# Substitutions in a minibinder against an Actinomycetes regulatory protein

The target is a regulatory protein from Actinomycetes, or possibly one domain of it.

Target sequence: MRLMIDTSQVSFTVSLDPQARMEHGDSRKQRTDRNTGFPLWSVQLVAMDADGAEVISVTTAGEQPPKVSAGQLVTPVDLQAIPWAQNGKNGVAFRAADLKPVPAGKSA

Starting binder: NWRVLLEIDIRIRQLGPDRFRVHFAGGRYIYRGEQLSRLLAWARATAEEAARRNGARVVITVRKRGNRTRVVVRVEKRVNQ

Backbone model:
Amino acid sequence: MRLMIDTSQVSFTVSLDPQARMEHGDSRKQRTDRNTGFPLWSVQLVAMDADGAEVISVTTAGEQPPKVSAGQLVTPVDLQAIPWAQNGKNGVAFRAADLKPVPAGKSA
Amino acid sequence: NWRVLLEIDIRIRQLGPDRFRVHFAGGRYIYRGEQLSRLLAWARATAEEAARRNGARVVITVRKRGNRTRVVVRVEKRVNQ
């Protein structure tokens, strides 16, 4: 189940370059998207709004990593939260269809 | 005695007619009302399934104060009878 996040009042800055998202417990295998088979990439973002900042890790699928780097302001496309519960624990994962750089000098 | 097998704690602050800031799983997100309803339905359904698997009960607590609502969904099992 995927929940659409309202990003209209939020700016996002890349805090770490994209990294291949590996299978849990097995660093030899990159995870793939179950629907498309594309490799998964993880990008750490600082999300900032009127109430402050939060660091989130956003997963994208593609043959290549998103073309973004640390320090860039980006717009996530279709940012989604994926709630999960397993073994008495719960959490949320983040997915986006893409991460698009914002040109220098623009307001988010 | 009751053992807590799962706890989902959702804290909601209404920012506008259809905008909510939601603290869940250590993070905060802004949702429109439809998405918030889906999150709450997910929390209940998840707890109901966990309770069924474990022979446990679901307890839901809702507290409202002004524009803030806290929803706690627990799966509990009686132990040490």
């Amino acid at each position: 189940m995927r929940l659409m996040i309202d990003t209209s009042q939020v700016s996002f800055t890349v805090s770490l370059d994209p990294q291949a998202r590996m299978e849990h417990g097995d660093s030899r295998k990159q995870r793939t998207d179950r629907n498309t088979g594309f490799p998964l990439w993880s990008v750490q973002l600082v999300a900032m709004d009127a109430d402050g900042a939060e660091v989130i890790s956003v997963t994208t699928a593609g043959e290549q990593p998103p073309k973004v780097s640390a320090g860039q302001l980006v717009t996530p496309v279709d940012l989604q939260a994926i709630p999960w519960a397993q073994n008495g624990k719960n959490g949320v994962a983040f997915r986006a269809a893409d991460l698009k750089p914002v040109p220098a000098g623009k307001s988010a | 005695n009751w053992r807590v097998l799962l706890e989902i704690d959702i804290r909601i602050r209404q920012l506008g007619p259809d905008r909510f800031r939601v603290h869940f799983a250590g993070g905060r997100y802004i949702y429109r009302g439809e998405q918030l309803s889906r999150l709450l339905a997910w929390a209940r359904a998840t707890a109901e399934e966990a309770a069924r698997r474990n022979g446990a009960r679901v307890v839901i607590t809702v507290r409202k104060r002004g524009n803030r609502t806290r929803v706690v969904v627990r799966v509990e099992k009686r132990v040490n009878q």

Every structure and outcome here is computed rather than measured, with each effect based on how a model rates the predicted interface.

## p.Gln35Tyr

Binder Gln35, on helix 1, rests against target Met4 and hydrogen-bonds to its backbone. The tyrosine mutant ranks worse than the starting design, which remains the incumbent, the best design so far and the basis of each new mutant. The ring touches target Leu3 and Met4, but the hydrogen bond disappears, as does one from binder Arg38 to the backbone of target Arg2. The added packing apparently cannot replace them.

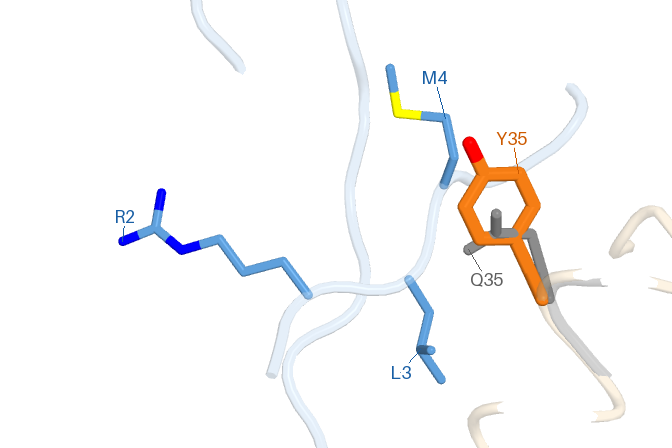
The p.Gln35Tyr site, with the old side chain gray, the new one orange, and target Arg2, Leu3 and Met4 blue. Each close-up shows one of several predicted models, with close polar atoms joined by dashes; some don't hold up in repeat predictions, and the text doesn't count them.

## p.Arg13Glu

On strand 1, binder Arg13 forms a salt bridge with target Asp51. Reversing its charge leaves the ranking about level, and the incumbent stays. Glu13 finds no steady partner on the target, so this bridge seems dispensable.

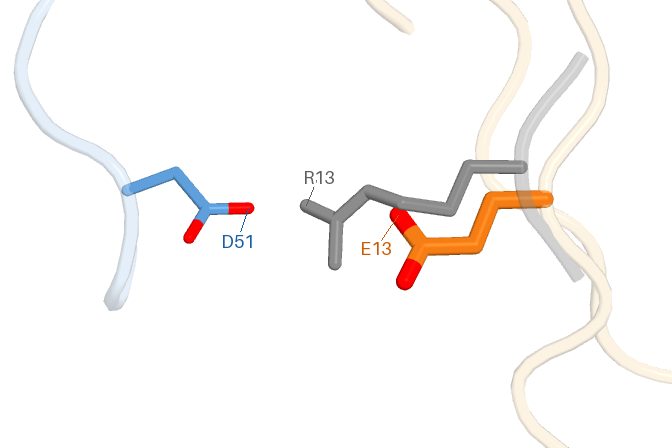
The p.Arg13Glu site with target Asp51.

## p.Leu5Ile

Binder Leu5, also on strand 1, only grazes target Gly88. Isoleucine is expected to make little difference and is not kept. It is just as marginal a contact, which probably explains why the altered branching goes unnoticed.

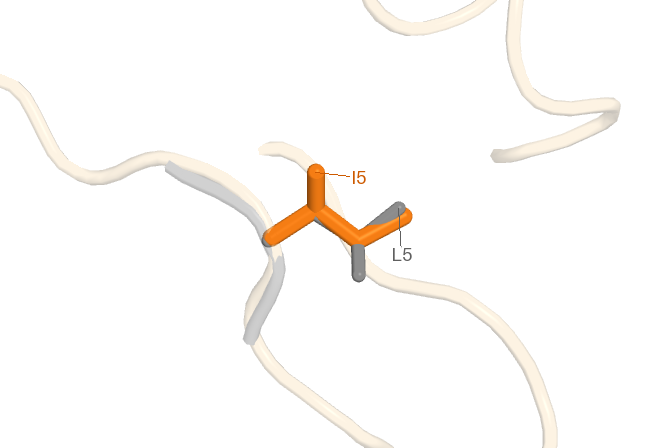
The p.Leu5Ile site, with no target residue near enough to draw.

## p.Arg21His

From strand 2, binder Arg21 makes salt bridges to target Asp49 and Asp51 and lies against the latter. With histidine here, the design underperforms in silico and is set aside. The shorter, mostly neutral side chain scarcely reaches either aspartate, though the lost bridges need not be the whole explanation.

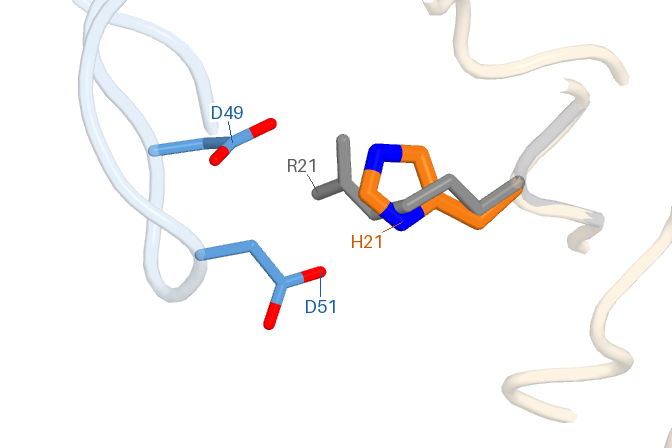
The p.Arg21His site with target Asp49 and Asp51.

## p.Trp42Thr

Binder Trp42, on helix 1, spreads across target Met1, Pro83, Trp84 and Ala85. The threonine mutant ranks far worse and is dropped. The model cannot place it on the target with confidence, plausibly because a small polar side chain cannot cover this broad nonpolar patch.

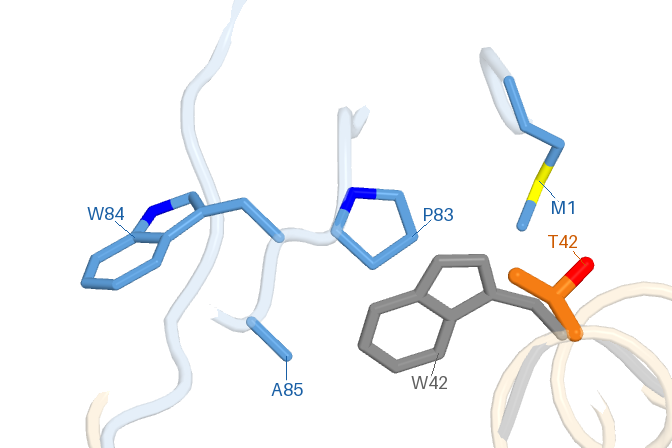
The p.Trp42Thr mutant laid onto the incumbent's pose, with target Met1, Pro83, Trp84 and Ala85.

## p.Trp42Leu

Leucine replaces the same binder tryptophan, offering an aliphatic side chain to the patch around target Pro83. This substitution is expected to hurt greatly, so Trp42 stays. Again no reliable binding arrangement emerges, suggesting that hydrophobicity alone is insufficient.

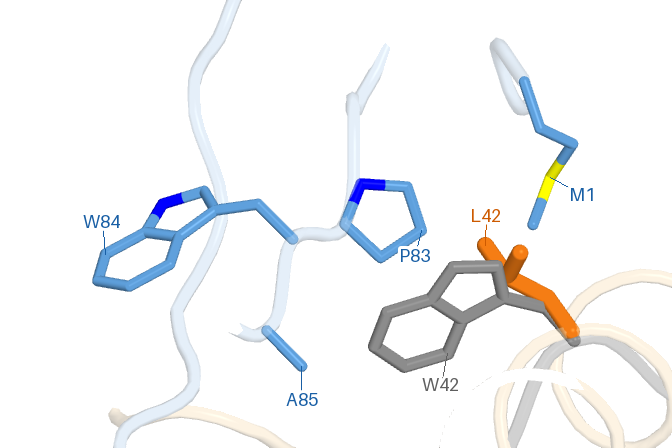
The p.Trp42Leu mutant superposed on the incumbent's pose, with target Met1, Pro83, Trp84 and Ala85.

## p.Trp42Phe

Phenylalanine puts a single aromatic ring where binder Trp42 spans target Met1 and Pro83 through Ala85. The mutant is expected to be a far weaker binder and is rejected. Phe42 retains target Met1, Pro83 and Trp84 but misses Ala85, while binder Phe24 and Tyr31 pick up target Val92 and Ala81, respectively. Taken together, the three replacements suggest that the patch needs the full breadth of an indole.

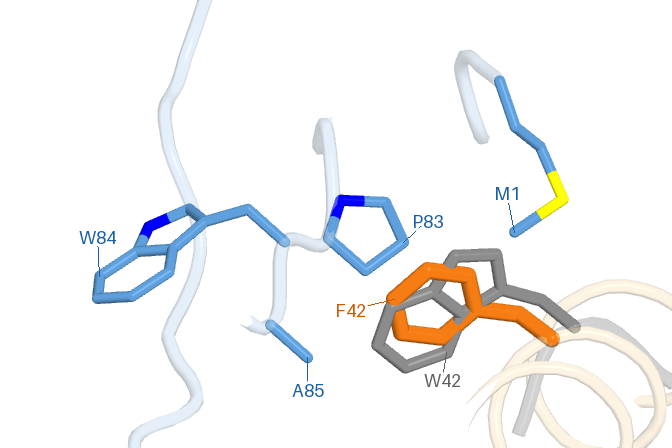
The p.Trp42Phe site with target Met1, Pro83, Trp84 and Ala85.

## p.Arg32Glu

Binder Arg32, in the loop after strand 3, pairs with the charge of target Asp6. The glutamate mutant ranks about the same and is not adopted. Glu32 has no lasting target contact, and binder Tyr29 trades target Val92 for contact with Ile5 and a hydrogen bond to Glu54. Either the salt bridge contributes little or such shifts offset its loss.

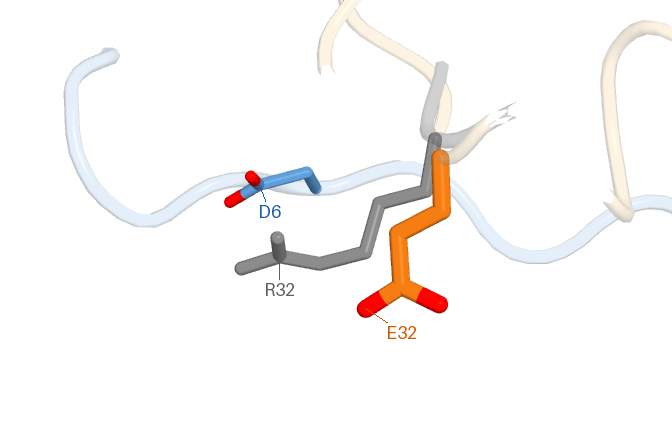
The p.Arg32Glu site with target Asp6.

## p.Gln35Leu

Leucine is close in size to binder Gln35 but lacks the amide that bonds to the backbone of target Met4. It underperforms severely in silico, and glutamine is retained. The predicted complex is too uncertain for its contacts to be read. Since tyrosine also loses ground, the likely requirement is a well-placed polar group.

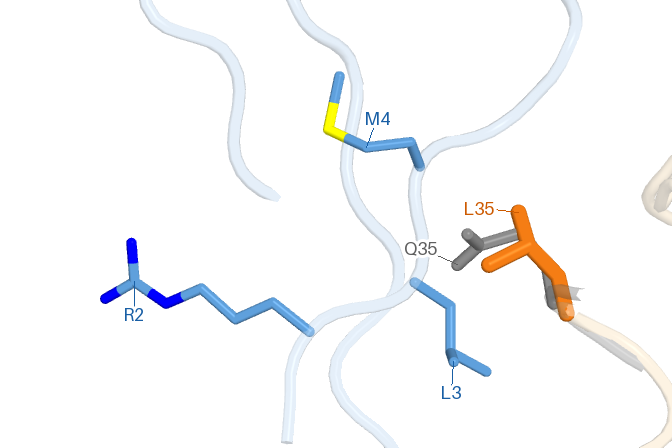
The p.Gln35Leu site with target Arg2, Leu3 and Met4.

## p.Arg19His

Binder Arg19 reaches from strand 2 to form a salt bridge with target Asp6. Histidine is expected neither to help nor to hurt, leaving the incumbent in place. His19 hydrogen-bonds to the same aspartate, so a full positive charge appears unnecessary.

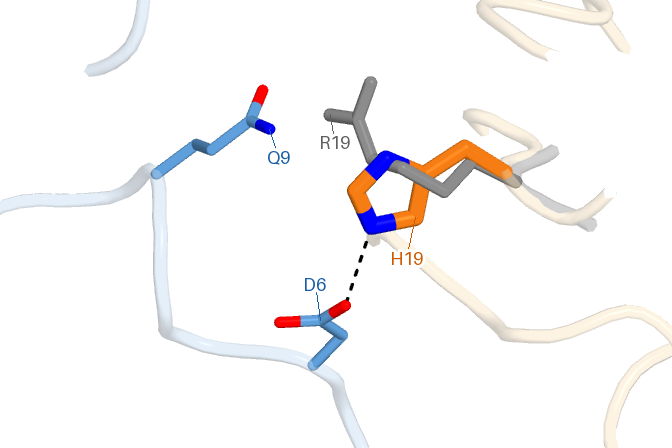
The p.Arg19His site with target Asp6 and Gln9.

## p.Leu39Lys

On helix 1, binder Leu39 nestles against target Leu3 and Pro83. Lysine ranks far worse and is discarded. The model gives no trustworthy placement for this mutant; the cost of burying a charge among nonpolar side chains is a reasonable explanation.

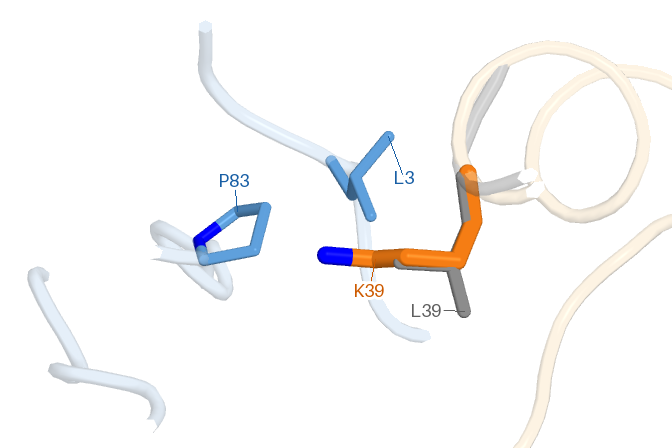
The p.Leu39Lys mutant laid onto the incumbent's pose, with target Leu3 and Pro83.

## p.Ile8Trp

Binder Ile8, on strand 1, just brushes target Asn90. Tryptophan here is expected to give a much weaker binder and is not carried forward. Trp8 does reach target Trp84, Ala85 and Asn90, but binder Leu39 loses target Pro83 and binder Trp42 loses target Ala85. The bulky ring seems to gain its contacts by disturbing more valuable ones.

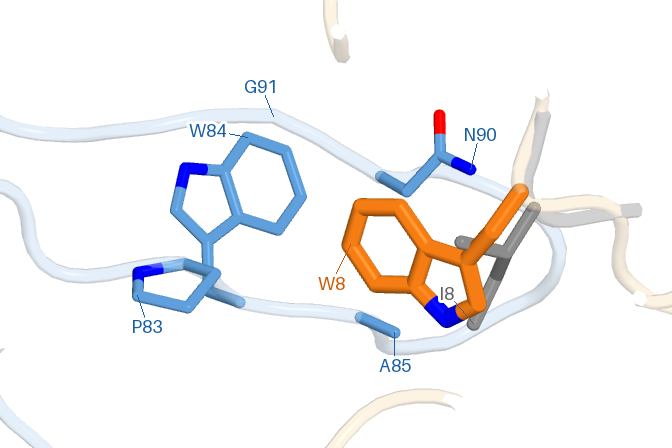
The p.Ile8Trp site with target Pro83, Trp84, Ala85, Asn90 and Gly91.

## p.Arg38Glu

Binder Arg38, on helix 1, leans on target Leu3 and hydrogen-bonds to the backbone of target Arg2. The glutamate mutant ranks far below the incumbent and is dropped. Glu38 still touches Leu3, but the hydrogen bond is gone, and binder Gln35 lets go of target Met4. A carboxylate cannot donate to a backbone carbonyl, and losing that link probably loosens the neighbouring one.

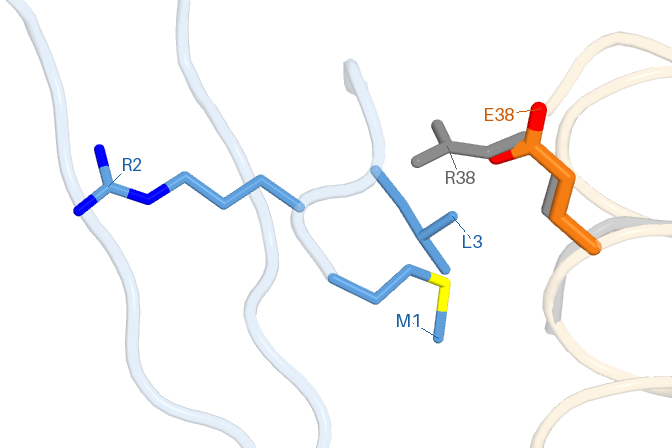
The p.Arg38Glu site with target Met1, Arg2 and Leu3.

## p.Gly27Lys

Lacking a side chain, binder Gly27 on strand 3 makes only glancing contact with target Glu54. The lysine mutant outperforms the starting design in silico and becomes the incumbent. Lys27 lies along target Glu54, Val92 and Phe94 and hydrogen-bonds to the backbone of Val55. Its long chain likely fills unused space over the nonpolar residues while bringing its amine to a polar partner.

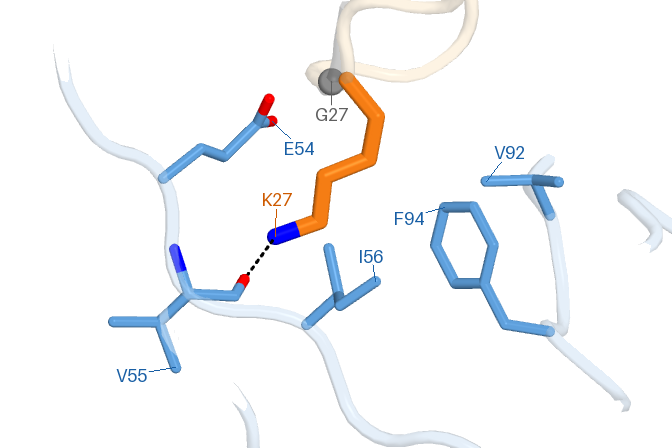
The p.Gly27Lys site with target Glu54, Val55, Ile56, Val92 and Phe94.

## p.Arg28Leu

In the new incumbent, binder Arg28 on strand 3 touches target Asp51 and bonds to its backbone, and also holds target Glu54 through a salt bridge and a main-chain hydrogen bond. Leucine is expected to hurt and is not kept. Only the bond from the binder's main chain to Glu54 survives, suggesting that a nonpolar side chain is a poor match for this acidic stretch.

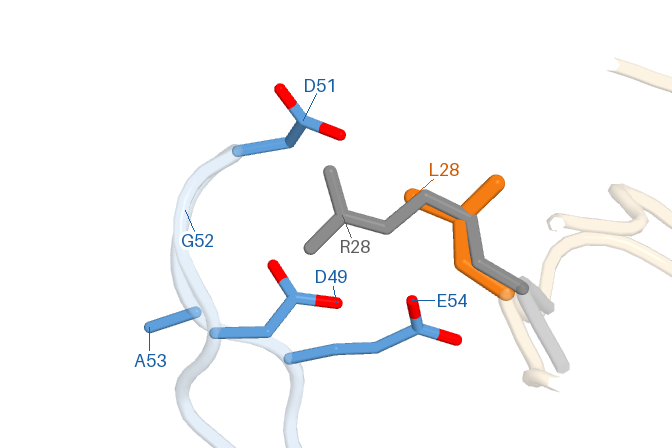
The p.Arg28Leu site with target Asp49, Asp51, Gly52, Ala53 and Glu54.

## p.Ile30Tyr

Binder Ile30, on strand 3, sits against target Asp6, and their backbones share a hydrogen bond. Tyrosine ranks about level, so isoleucine stays. Tyr30 preserves both interactions, adds contact with target Val10 and Asp49, and hydrogen-bonds to Asp49. Binder Arg13 and Arg19 meanwhile lose their salt bridges, so gains and losses may cancel, or the backbone pairing may be what counts.

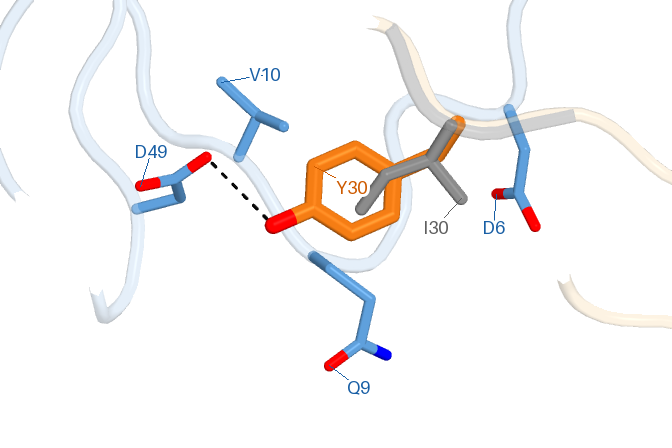
The p.Ile30Tyr site with target Asp6, Gln9, Val10 and Asp49.

## p.Ile8Asn

Asparagine replaces binder Ile8, which lies at the fringe of target Asn90. In silico the mutant performs much like the incumbent and does not displace it. Asn8 hydrogen-bonds to Asn90, while binder Phe24 exchanges target Pro83 for Asn90 and binder Arg28 loses its bond to the backbone of target Asp51. Set beside tryptophan, this suggests that the position tolerates polarity more readily than bulk.

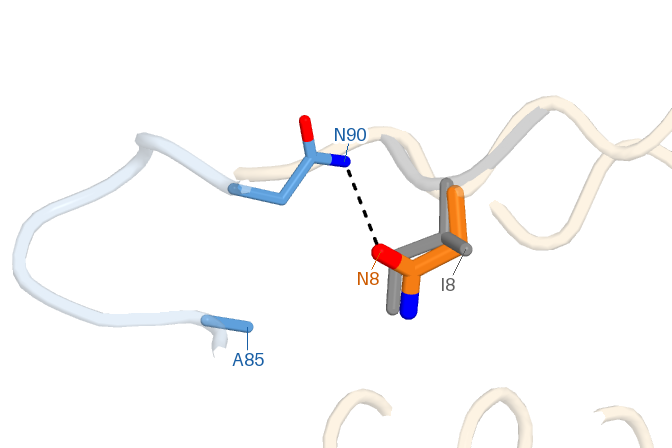
The p.Ile8Asn site with target Ala85 and Asn90.

## p.Tyr31Leu

Binder Tyr31, on strand 3, covers target Leu3, Met4 and Ile5. The leucine mutant ranks better and takes over as incumbent, with Lys27 retained. Leu31 touches target Leu3 and Ile5 but no longer Met4, and binder Phe24 gains target Asn90. A compact aliphatic group may fit this surface more comfortably, although the contacts alone do not explain the gain.

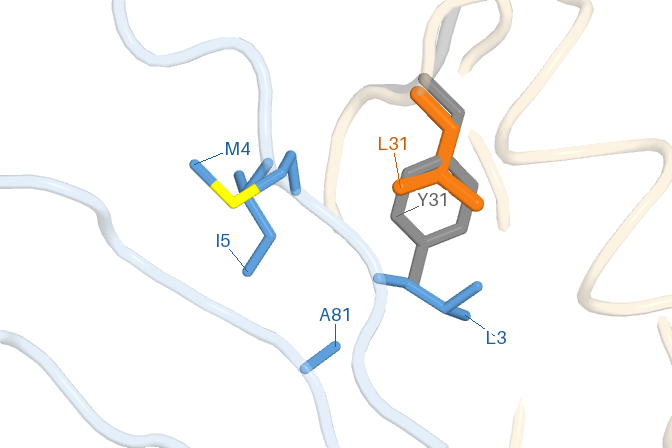
The p.Tyr31Leu site with target Leu3, Met4, Ile5 and Ala81.

## p.Arg21Met

Methionine removes the charge with which binder Arg21 bridges target Asp49 and Asp51. The ranking hardly moves, and arginine remains. Met21 only skims the aspartates, while binder Arg28 gains contact with target Asp51. The bridges therefore seem inessential in this incumbent. Histidine's penalty may reflect its shape or the earlier sequence background, which the contacts cannot distinguish.

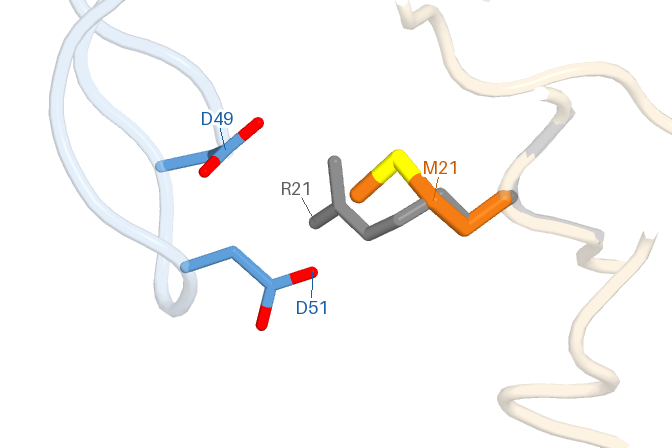
The p.Arg21Met site with target Asp49 and Asp51.

## The design with p.Gly27Lys and p.Tyr31Leu

The best design overall carries these two substitutions. It ranks far better than the start, and its interface is predicted with confidence.

Final binder: NWRVLLEIDIRIRQLGPDRFRVHFAGKRYILRGEQLSRLLAWARATAEEAARRNGARVVITVRKRGNRTRVVVRVEKRVNQ

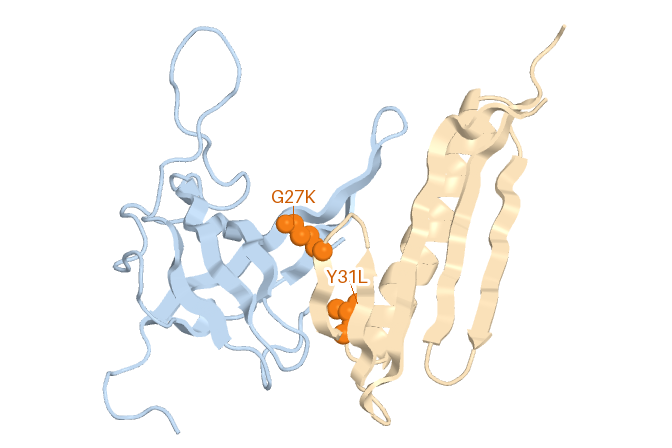
The whole final complex, with the target pale blue, the binder pale orange, and the p.Gly27Lys and p.Tyr31Leu side chains as orange spheres.

## What this target wants from a binder

The predictions favor a binder helix that covers the target's N-terminus and the nonpolar patch around Pro83. On that helix, position 42 calls for tryptophan, for which even phenylalanine is a poor substitute, and position 39 for a nonpolar residue such as leucine. Binder Gln35 and Arg38 supply hydrogen bonds to the target backbone, and every tested replacement of either ranks worse.

Along binder strand 3, the favored pattern is lysine at 27 reaching across target Val92 and Phe94, arginine rather than leucine at 28 near target Glu54, and leucine at 31 against target Leu3 and Ile5. Binder position 30 pairs with the backbone of target Asp6 as either isoleucine or tyrosine. Binder Phe24 and Tyr29 also pack broadly in the final model, but their preferences are untested.

The salt bridges from binder positions 13, 19, 21 and 32 each look dispensable in at least one mutant, though histidine at 21 is disfavored. Above all, the predictions argue against shrinking binder Trp42, placing a charge at 39, removing the hydrogen-bond donors at 35 and 38, or crowding the helix contacts with a bulky residue at 8.